Nanobody substitutions at a strand and helix surface of SecB

The nanobody covers a patch of beta strands, a neighbouring helix and nearby loops on the protein-export chaperone SecB from Candidatus Coproplasma. The patch is largely polar and charged, with valines providing some nonpolar surface. All structures and binding effects described here are computed, and however plausible, none has been measured.

Target sequence, possibly one domain of the protein: MKINFRGVGAEELSFKMNRVRLEPNARLDIKPQFSRQVRKVKDNDKLNFIALSLKVESTEAEPKPFDIHVTLVGTFEVEDVAAGSDQEREFVIEGTKLLFPYLRAAVTNLTASAYVAPLNLPVISGPIFPEDRDVYAFSVSGEDKLN

Starting nanobody: DVQLVESGGGLVQAGGSLRVSCAASGRTSSIAEMGWFRQAPGKEREFVAAIYLDGGRTYYADSVKGRFTISRDSAKNTVYLQMNSLKPEDTAVYYCAASKTERTYGSWNENSYQYWGQGTQVTVSS

Folding the sequences together gives this model.
Amino acid sequence: MKINFRGVGAEELSFKMNRVRLEPNARLDIKPQFSRQVRKVKDNDKLNFIALSLKVESTEAEPKPFDIHVTLVGTFEVEDVAAGSDQEREFVIEGTKLLFPYLRAAVTNLTASAYVAPLNLPVISGPIFPEDRDVYAFSVSGEDKLN
Amino acid sequence: DVQLVESGGGLVQAGGSLRVSCAASGRTSSIAEMGWFRQAPGKEREFVAAIYLDGGRTYYADSVKGRFTISRDSAKNTVYLQMNSLKPEDTAVYYCAASKTERTYGSWNENSYQYWGQGTQVTVSS
């Protein structure tokens, strides 16, 4: 499958400071939630978009000092990506890999711009989305088990 | 340049049925998808159902599958939501939304919709 990555833009860059009282020396476990979607334009089957999102939200059960919402939209030219096809799954997986470094940079820059300790997304040895695992495992033949 | 007008909301007893409608007008030729979202008091807006205007494929939130049916009348640029077996937890303002793009993979995101109606209240009494 040939994928032409044409560019990336921000749909949402949002940071909100919360008024949260934390115990002294409290440890914060910031675990972002990821989501994505494929969007197609009417009357142009070659033009495809991937929206890749990260969310950190303060809740009553897990209060956090801030809320973060980031959505980046990648523009791709790719052929024969029918809805529900194996080609769409391959496109989603490859497009996510292409977009993730931009998402990492956007999150780091956003938090740094807010004068808080920068949130640096970790280097992950496996896929960000569990449903991608079979493709990652096949691409890394001979991978040693981590568990 | 695209206006969406909902109608058909109201009060209904639990177990009852209601149909809401959304008429689209203006520059509708670029619309690829229409759908319904709902917002209960104090809650975030959530996806309910969507229909692709080309080919008519439909999608539903798990909470409404088997009870709600989305359909359209292409001659009138109107989308319908038939709501059956209504429960008190279905009480919300129902919003019509339209997008220039169709979602073909992944989670629903209200930010992908450019046009929104004013909403219509649906109240389900016990």
């Amino acid at each position: 499958m040939k994928i032409n990555f044409r560019g990336v833009g921000a749909e949402e860059l949002s940071f909100k400071m919360n008024r949260v009282r934390l115990e002294p020396n409290a440890r914060l476990d910031i675990k972002p939630q990821f989501s994505r979607q494929v969007r197609k334009v009417k009357d142009n089957d070659k033009l495809n978009f991937i929206a890749l999102s990260l969310k950190v939200e303060s809740t009553e059960a897990e209060p956090k000092p801030f809320d973060i919402h980031v959505t980046l939209v990648g523009t791709f030219e790719v052929e024969d990506v029918a809805a529900g096809s194996d080609q769409e799954r391959e496109f989603v997986i490859e497009g996510t890999k292409l977009l993730f470094p931009y998402l990492r940079a956007a999150v780091t820059n956003l938090t740094a711009s807010a004068y808080v300790a920068p949130l640096n997304l970790p280097v992950i040895s496996g896929p960000i989305f569990p449903e991608d695992r079979d493709v990652y495992a096949f691409s890394v033949s001979g991978e040693d088990k981590l568990n | 340049d695209v206006q969406l007008v909902e109608s058909g909301g109201g009060l209904v007893q639990a177990g009852g049925s209601l149909r809401v409608s959304c008429a689209a007008s203006g520059r509708t030729s670029s619309i690829a998808e229409m759908g319904w979202f709902r917002q209960a008091p104090g809650k975030e807006r959530e996806f309910v159902a969507a229909i692709y205007l080309d080919g008519g494929r439909t999608y539903y939130a798990d909470s409404v599958k088997g009870r709600f049916t989305i359909s359209r009348d292409s001659a009138k640029n109107t989308v319908y939501l038939q709501m059956n077996s209504l429960k008190p937890e279905d009480t919300a303002v129902y919003y019509c939304a339209a997008s220039k793009t169709e979602r073909t993979y992944g989670s629903w995101n209200e930010n992908s919709y450019q046009y929104w109606g004013q909403g219509t209240q649906v109240t389900v009494s016990s």

Residues are numbered sequentially along each chain, not by an antibody scheme. In the starting design, CDR3 runs along a target strand and makes backbone-to-backbone hydrogen bonds: binder E102 with target K40, T104 and Y105 with target V38, and S107 with target R36. Every substitution is in the binder, and each mutant is made from and compared with the reference, the best design so far.

The mutant G106S + N109S + S112G is far less likely to bind, by the model. In the reference, G106 grazes target R36 and Q37, N109 lies loosely near target E11, Q37, R39, S53 and T71, and S112 packs against target R39. The mutant cannot be placed reliably, so its contacts are unknown. Moving a glycine within CDR3 may change the loop's shape.

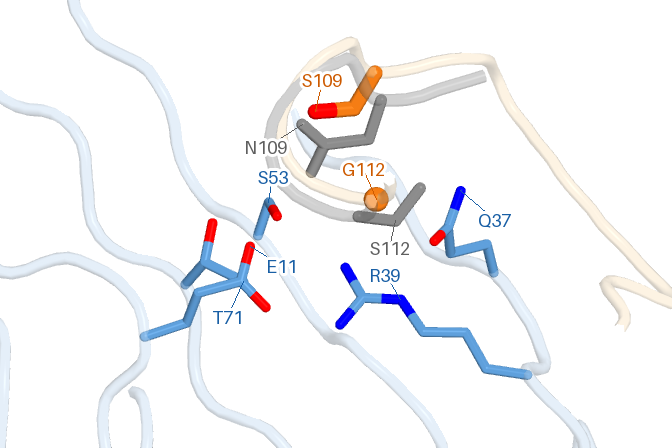
N109S and S112G laid onto the reference pose near target E11, Q37 and R39, with old side chains gray, new ones orange and target residues blue. The close-ups each come from a single predicted structure, whose polar contacts are dashed; the text counts only contacts that most of the models share.

With S29F + S30D + K100D, predicted binding is greatly reduced. S29 in CDR1 has a backbone hydrogen bond to target K42, S30 has no lasting contact, and K100 in CDR3 brushes target K40, V41 and K42. Aspartates might seem suited to these lysines, yet no dependable complex emerges, and the contacts do not explain why.

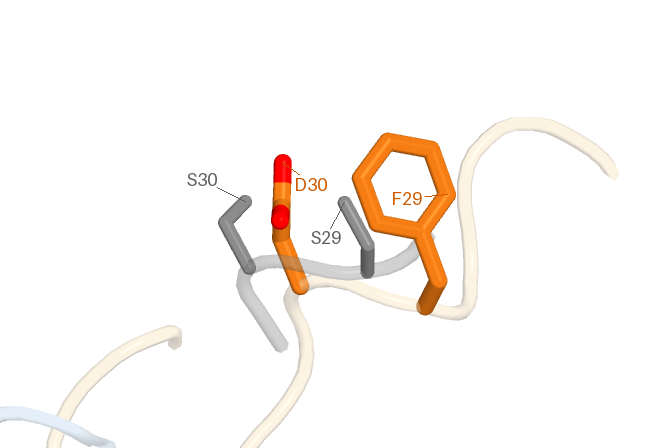
S29F and S30D, with no target residue near enough to be drawn.

G106E + S107D + N109Q underperforms badly in silico. S107 bonds to target R36 and Q37, while G106 and N109 touch the target only lightly. The mutant's position is uncertain. Adjacent carboxylates could be hard to accommodate where the loop meets the strand, though the effects of the substitutions cannot be separated.

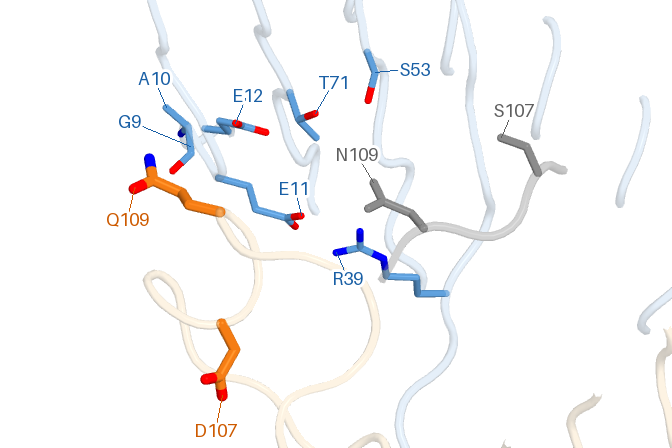
N109Q and S107D laid onto the reference pose near target E11, E12 and R39.

T101W + R103N + E110D is expected to enhance affinity and becomes the reference. T101 packs against target R39, K40 and V41, whereas W101 rests on R39 alone, where an indole could favor a cation-pi interaction. N103 keeps the contact of R103 with target Q37 and removes a positive charge near a basic strand, which may also help. Position 110 has no steady contact before or after. Elsewhere, binder R57 in CDR2 gains packing and a hydrogen bond to the backbone of target A83, Y105 reaches target R89, and S112 stops packing against target R39. No single substitution can be credited.

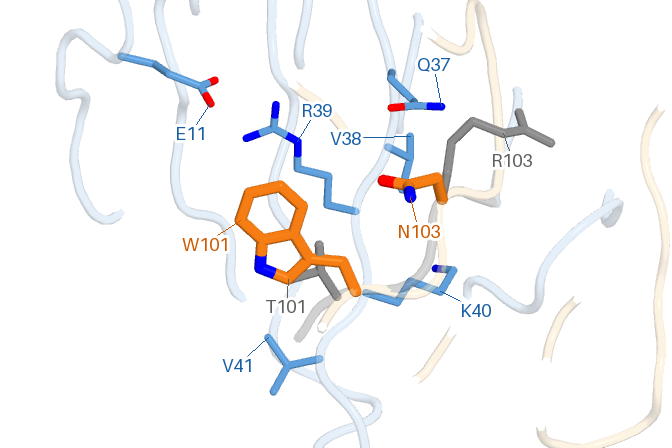
T101W and R103N with target Q37, R39, K40 and V41.

S107->L is expected to reduce affinity sharply. S107 pairs its backbone with target R36 and has a further backbone hydrogen bond to target Q37, but the leucine mutant finds no reliable placement. Leucine has the same backbone groups, so the likely problem is a bulky, nonpolar side chain in a close, polar setting.

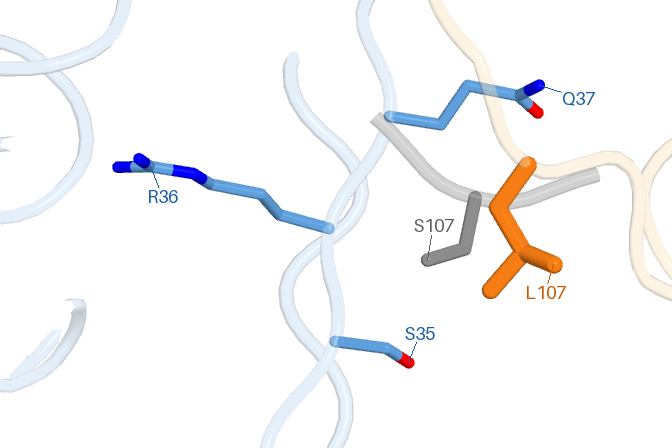
S107L laid onto the reference pose beside target S35, R36 and Q37.

For G106I + N111G + S112N, predicted binding falls steeply. In the current reference, G106 skims target R36, N111 has a backbone hydrogen bond to target R39, and S112 hydrogen-bonds to target Q37. None of these can be confirmed in the mutant. A branched residue at 106 and added flexibility at 111 could each unsettle the loop.

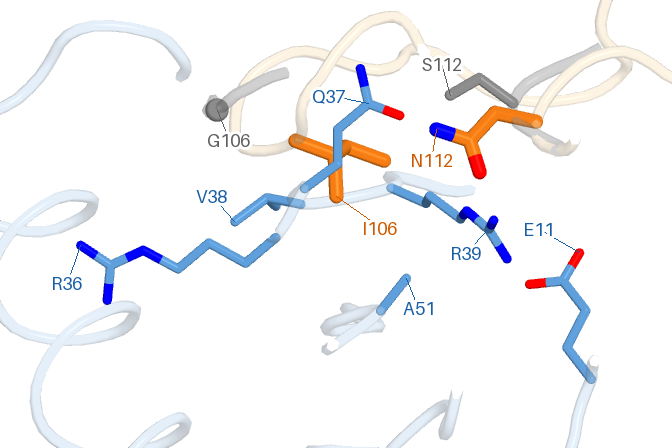
S112N and G106I laid onto the reference pose near target R36, Q37 and R39.

G106->T alone makes the nanobody much less likely to bind, by the model. The glycine has only a glancing contact with target R36, yet replacing it leaves the whole complex uncertain. Lying between the strand-pairing residues Y105 and S107, it may supply a backbone bend or close fit that a side chain prevents.

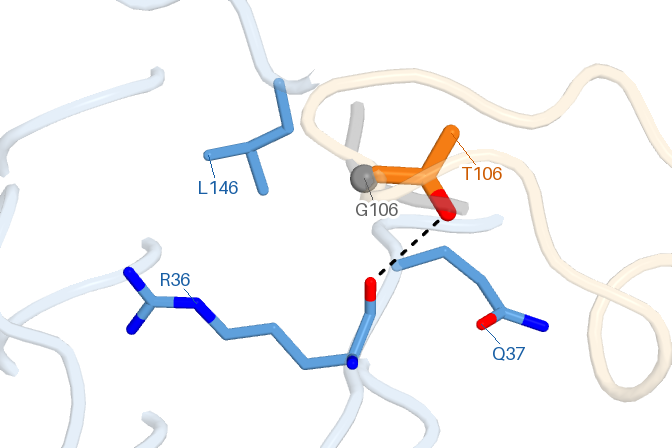
G106T with target R36, Q37 and L146.

W108->S strongly underperforms in silico. The tryptophan only brushes target Q37, so lost target contact hardly explains why the mutant has no settled pose. The large ring may instead support CDR3 against the body of the nanobody.

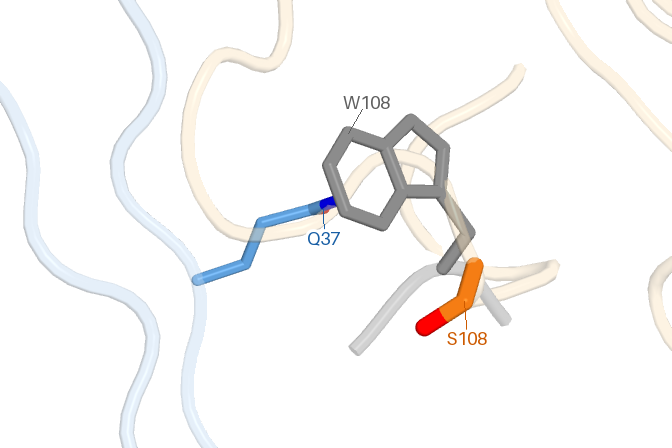
W108S laid onto the reference pose beside target Q37.

R57L + Y105L + N111K is expected to cause a large loss of affinity, and its placement is unresolved. Leucine cannot reproduce the hydrogen bond from R57 to the backbone of target A83. At 105 it replaces a ring that packs against target V38, E88, R89 and V92, while K111 puts a positive charge where N111 bonds to target R39. Any of these could contribute.

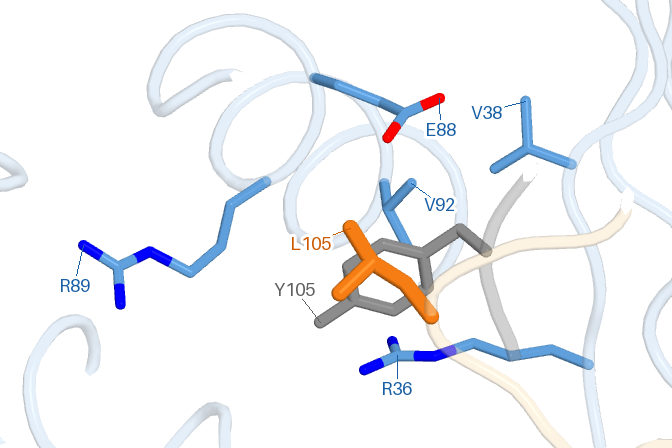
Y105L with target V38, E88, R89 and V92.

Predicted binding is much reduced for G106D + S107D + S112R. The reference residues touch target R36 and hydrogen-bond to target R36 and Q37, whereas the mutant has no trustworthy interface. Any attraction of the aspartates to target R36 appears insufficient to offset replacing the small residues of this stretch.

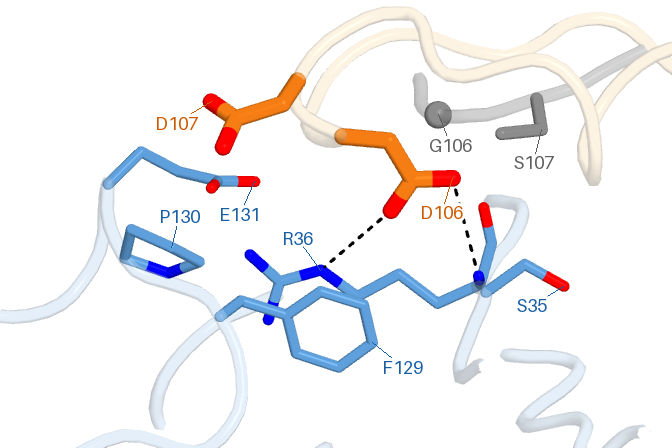
G106D and S107D with target S35, R36 and E131.

N103Q + G106D + N111W is far less likely to bind, by the model, and gives no dependable pose. Glutamine lengthens the amide that packs against target Q37, and tryptophan adds bulk where N111 bonds to target R39. The glycine is lost too, which could be enough to explain the result, so little can be concluded about 103 or 111.

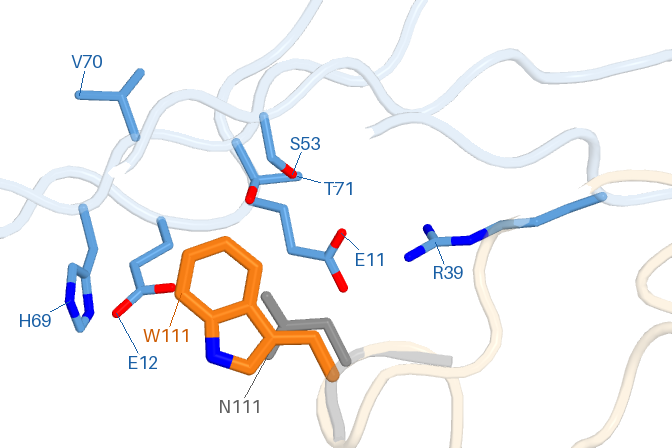
N111W laid onto the reference pose near target E11, E12, R39 and T71.

Y105->R underperforms by a wide margin in silico. The tyrosine bridges strand and helix, pairing with target V38 and packing against V38, E88, R89 and V92. Arginine could in principle pair with target E88, but no reliable complex forms. A flexible, charged chain probably covers the valines less well than a flat ring.

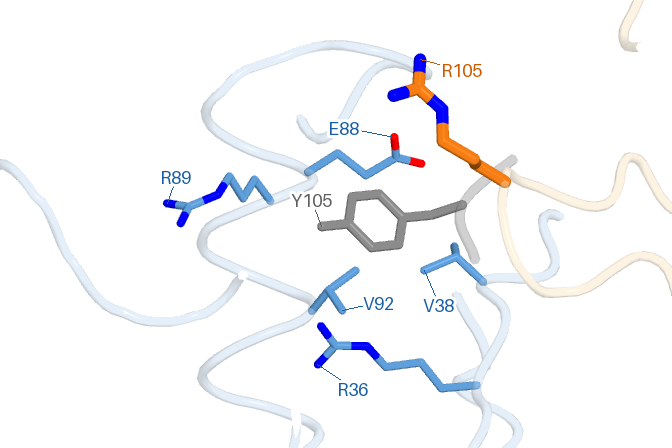
Y105R laid onto the reference pose among target V38, E88, R89 and V92.

Y105->D is expected to reduce affinity greatly, and the mutant's contacts cannot be established. Aspartate is too short to replace the ring's packing and would bring a charge near the target's valines and E88. With both charges disfavored, the site appears to depend on shape and nonpolar surface.

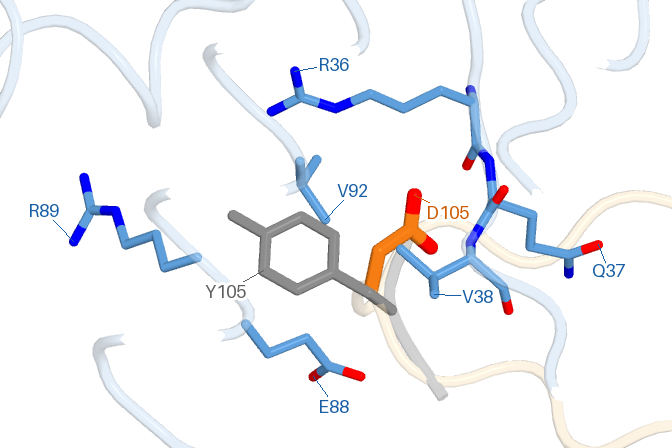
Y105D with target V38, E88, R89 and V92.

With T104->K, predicted binding drops heavily and the pose becomes uncertain. T104 pairs with the backbone of target V38, packs against target K40 and A83, and hydrogen-bonds to target E88. Lysine complements that glutamate in charge, but is probably too long for a site that fits a compact hydroxyl, and may be repelled by target K40.

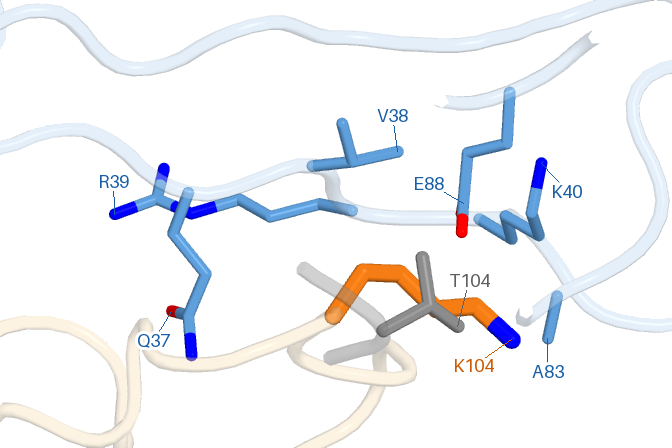
T104K laid onto the reference pose among target V38, K40, A83 and E88.

W101Y + E102W + T104A is much less likely to bind, by the model. It shrinks the ring on target R39, puts a bulky residue where E102 pairs with target K40, and removes the hydroxyl that can bond to target E88. No firm placement remains. The result fits a need for threonine at 104 without isolating it.

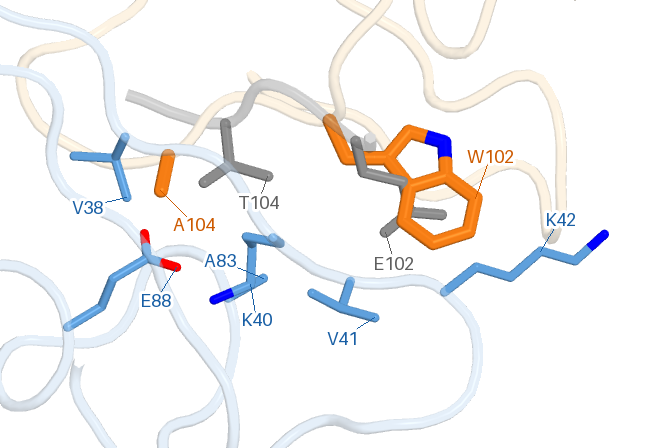
T104A and E102W with target V38, K40, A83 and E88.

Y52->I outperforms the reference in silico and is carried forward. Neither residue at this CDR2 position makes steady contact with the target, so the contacts do not explain the gain. An indirect effect on loop packing is possible.

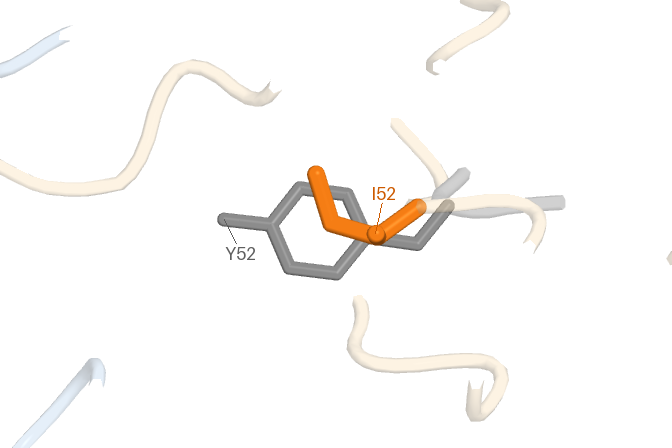
Y52I, with no target residue within drawing range.

I31P + Y105T + N109G is expected to reduce affinity substantially. I31 in CDR1 and N109 only graze target K42 and S35, respectively, but threonine removes the ring that spans target V38 and the helix. The mutant cannot be positioned with confidence, which fits the other changes at 105, although proline and glycine may also alter the loops.

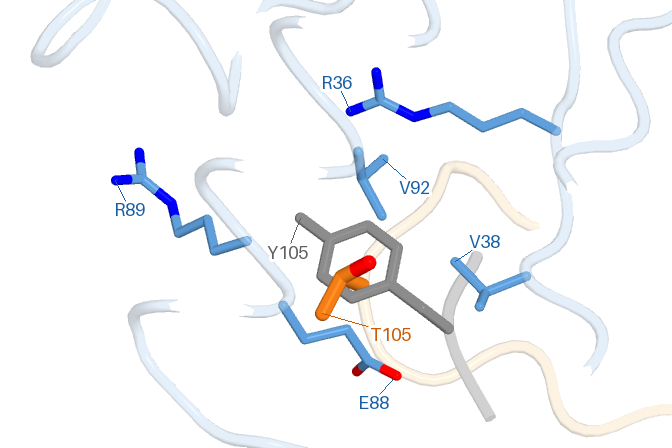
Y105T with target V38, E88, R89 and V92.

G106->R greatly reduces predicted binding and leaves no credible pose. The glycine lightly touches target R36 and Q37, and arginine adds both bulk and like charge there. Since neutral threonine is also disfavored, the simpler inference is that this position tolerates side chains poorly.

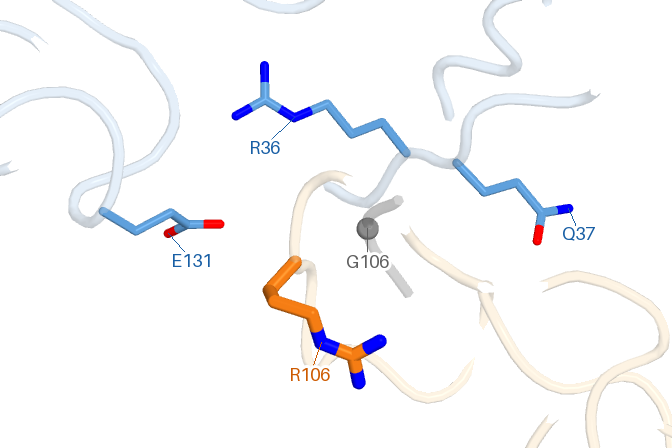
G106R with target R36, Q37 and E131.

The best design carries Y52I + T101W + R103N + E110D. It far outperforms the start in silico, although its interface is predicted with only moderate confidence. It retains the CDR3 backbone pairing, while binder A32 packs against target K42 and framework E44 forms a salt bridge with target K55, despite lying near the like-charged target E57.

Final nanobody: DVQLVESGGGLVQAGGSLRVSCAASGRTSSIAEMGWFRQAPGKEREFVAAIILDGGRTYYADSVKGRFTISRDSAKNTVYLQMNSLKPEDTAVYYCAASKWENTYGSWNDNSYQYWGQGTQVTVSS

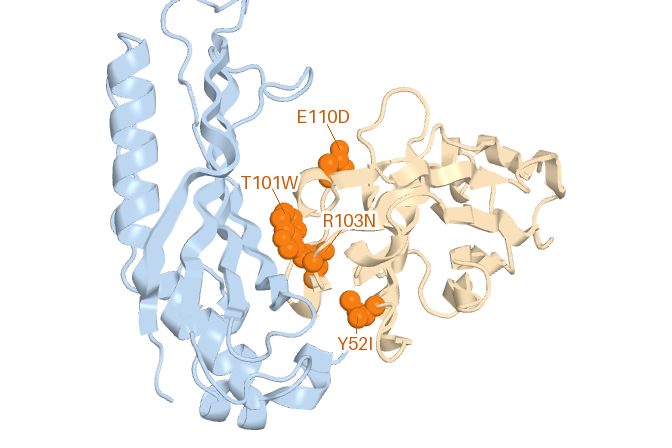
The final complex, with the target pale blue, the binder pale orange and side chains that differ from the start as orange spheres.

The predictions favor a CDR3 that pairs its backbone with target R36, V38 and K40. They favor a compact hydroxyl residue, T104, beside target E88; an aromatic ring, Y105, across target V38 and the helix at E88, R89 and V92; glycine at 106; a small polar S107; and the large W108, which probably supports the loop. Tryptophan on target R39 and a neutral amide at target Q37 are favored as part of a combination with D110, and isoleucine at 52 helps without steady target contact. The changes to avoid are side chains at 106, added bulk at 104 or 107, loss of the rings at 105 or 108, and charges placed in this stretch merely to complement nearby target residues.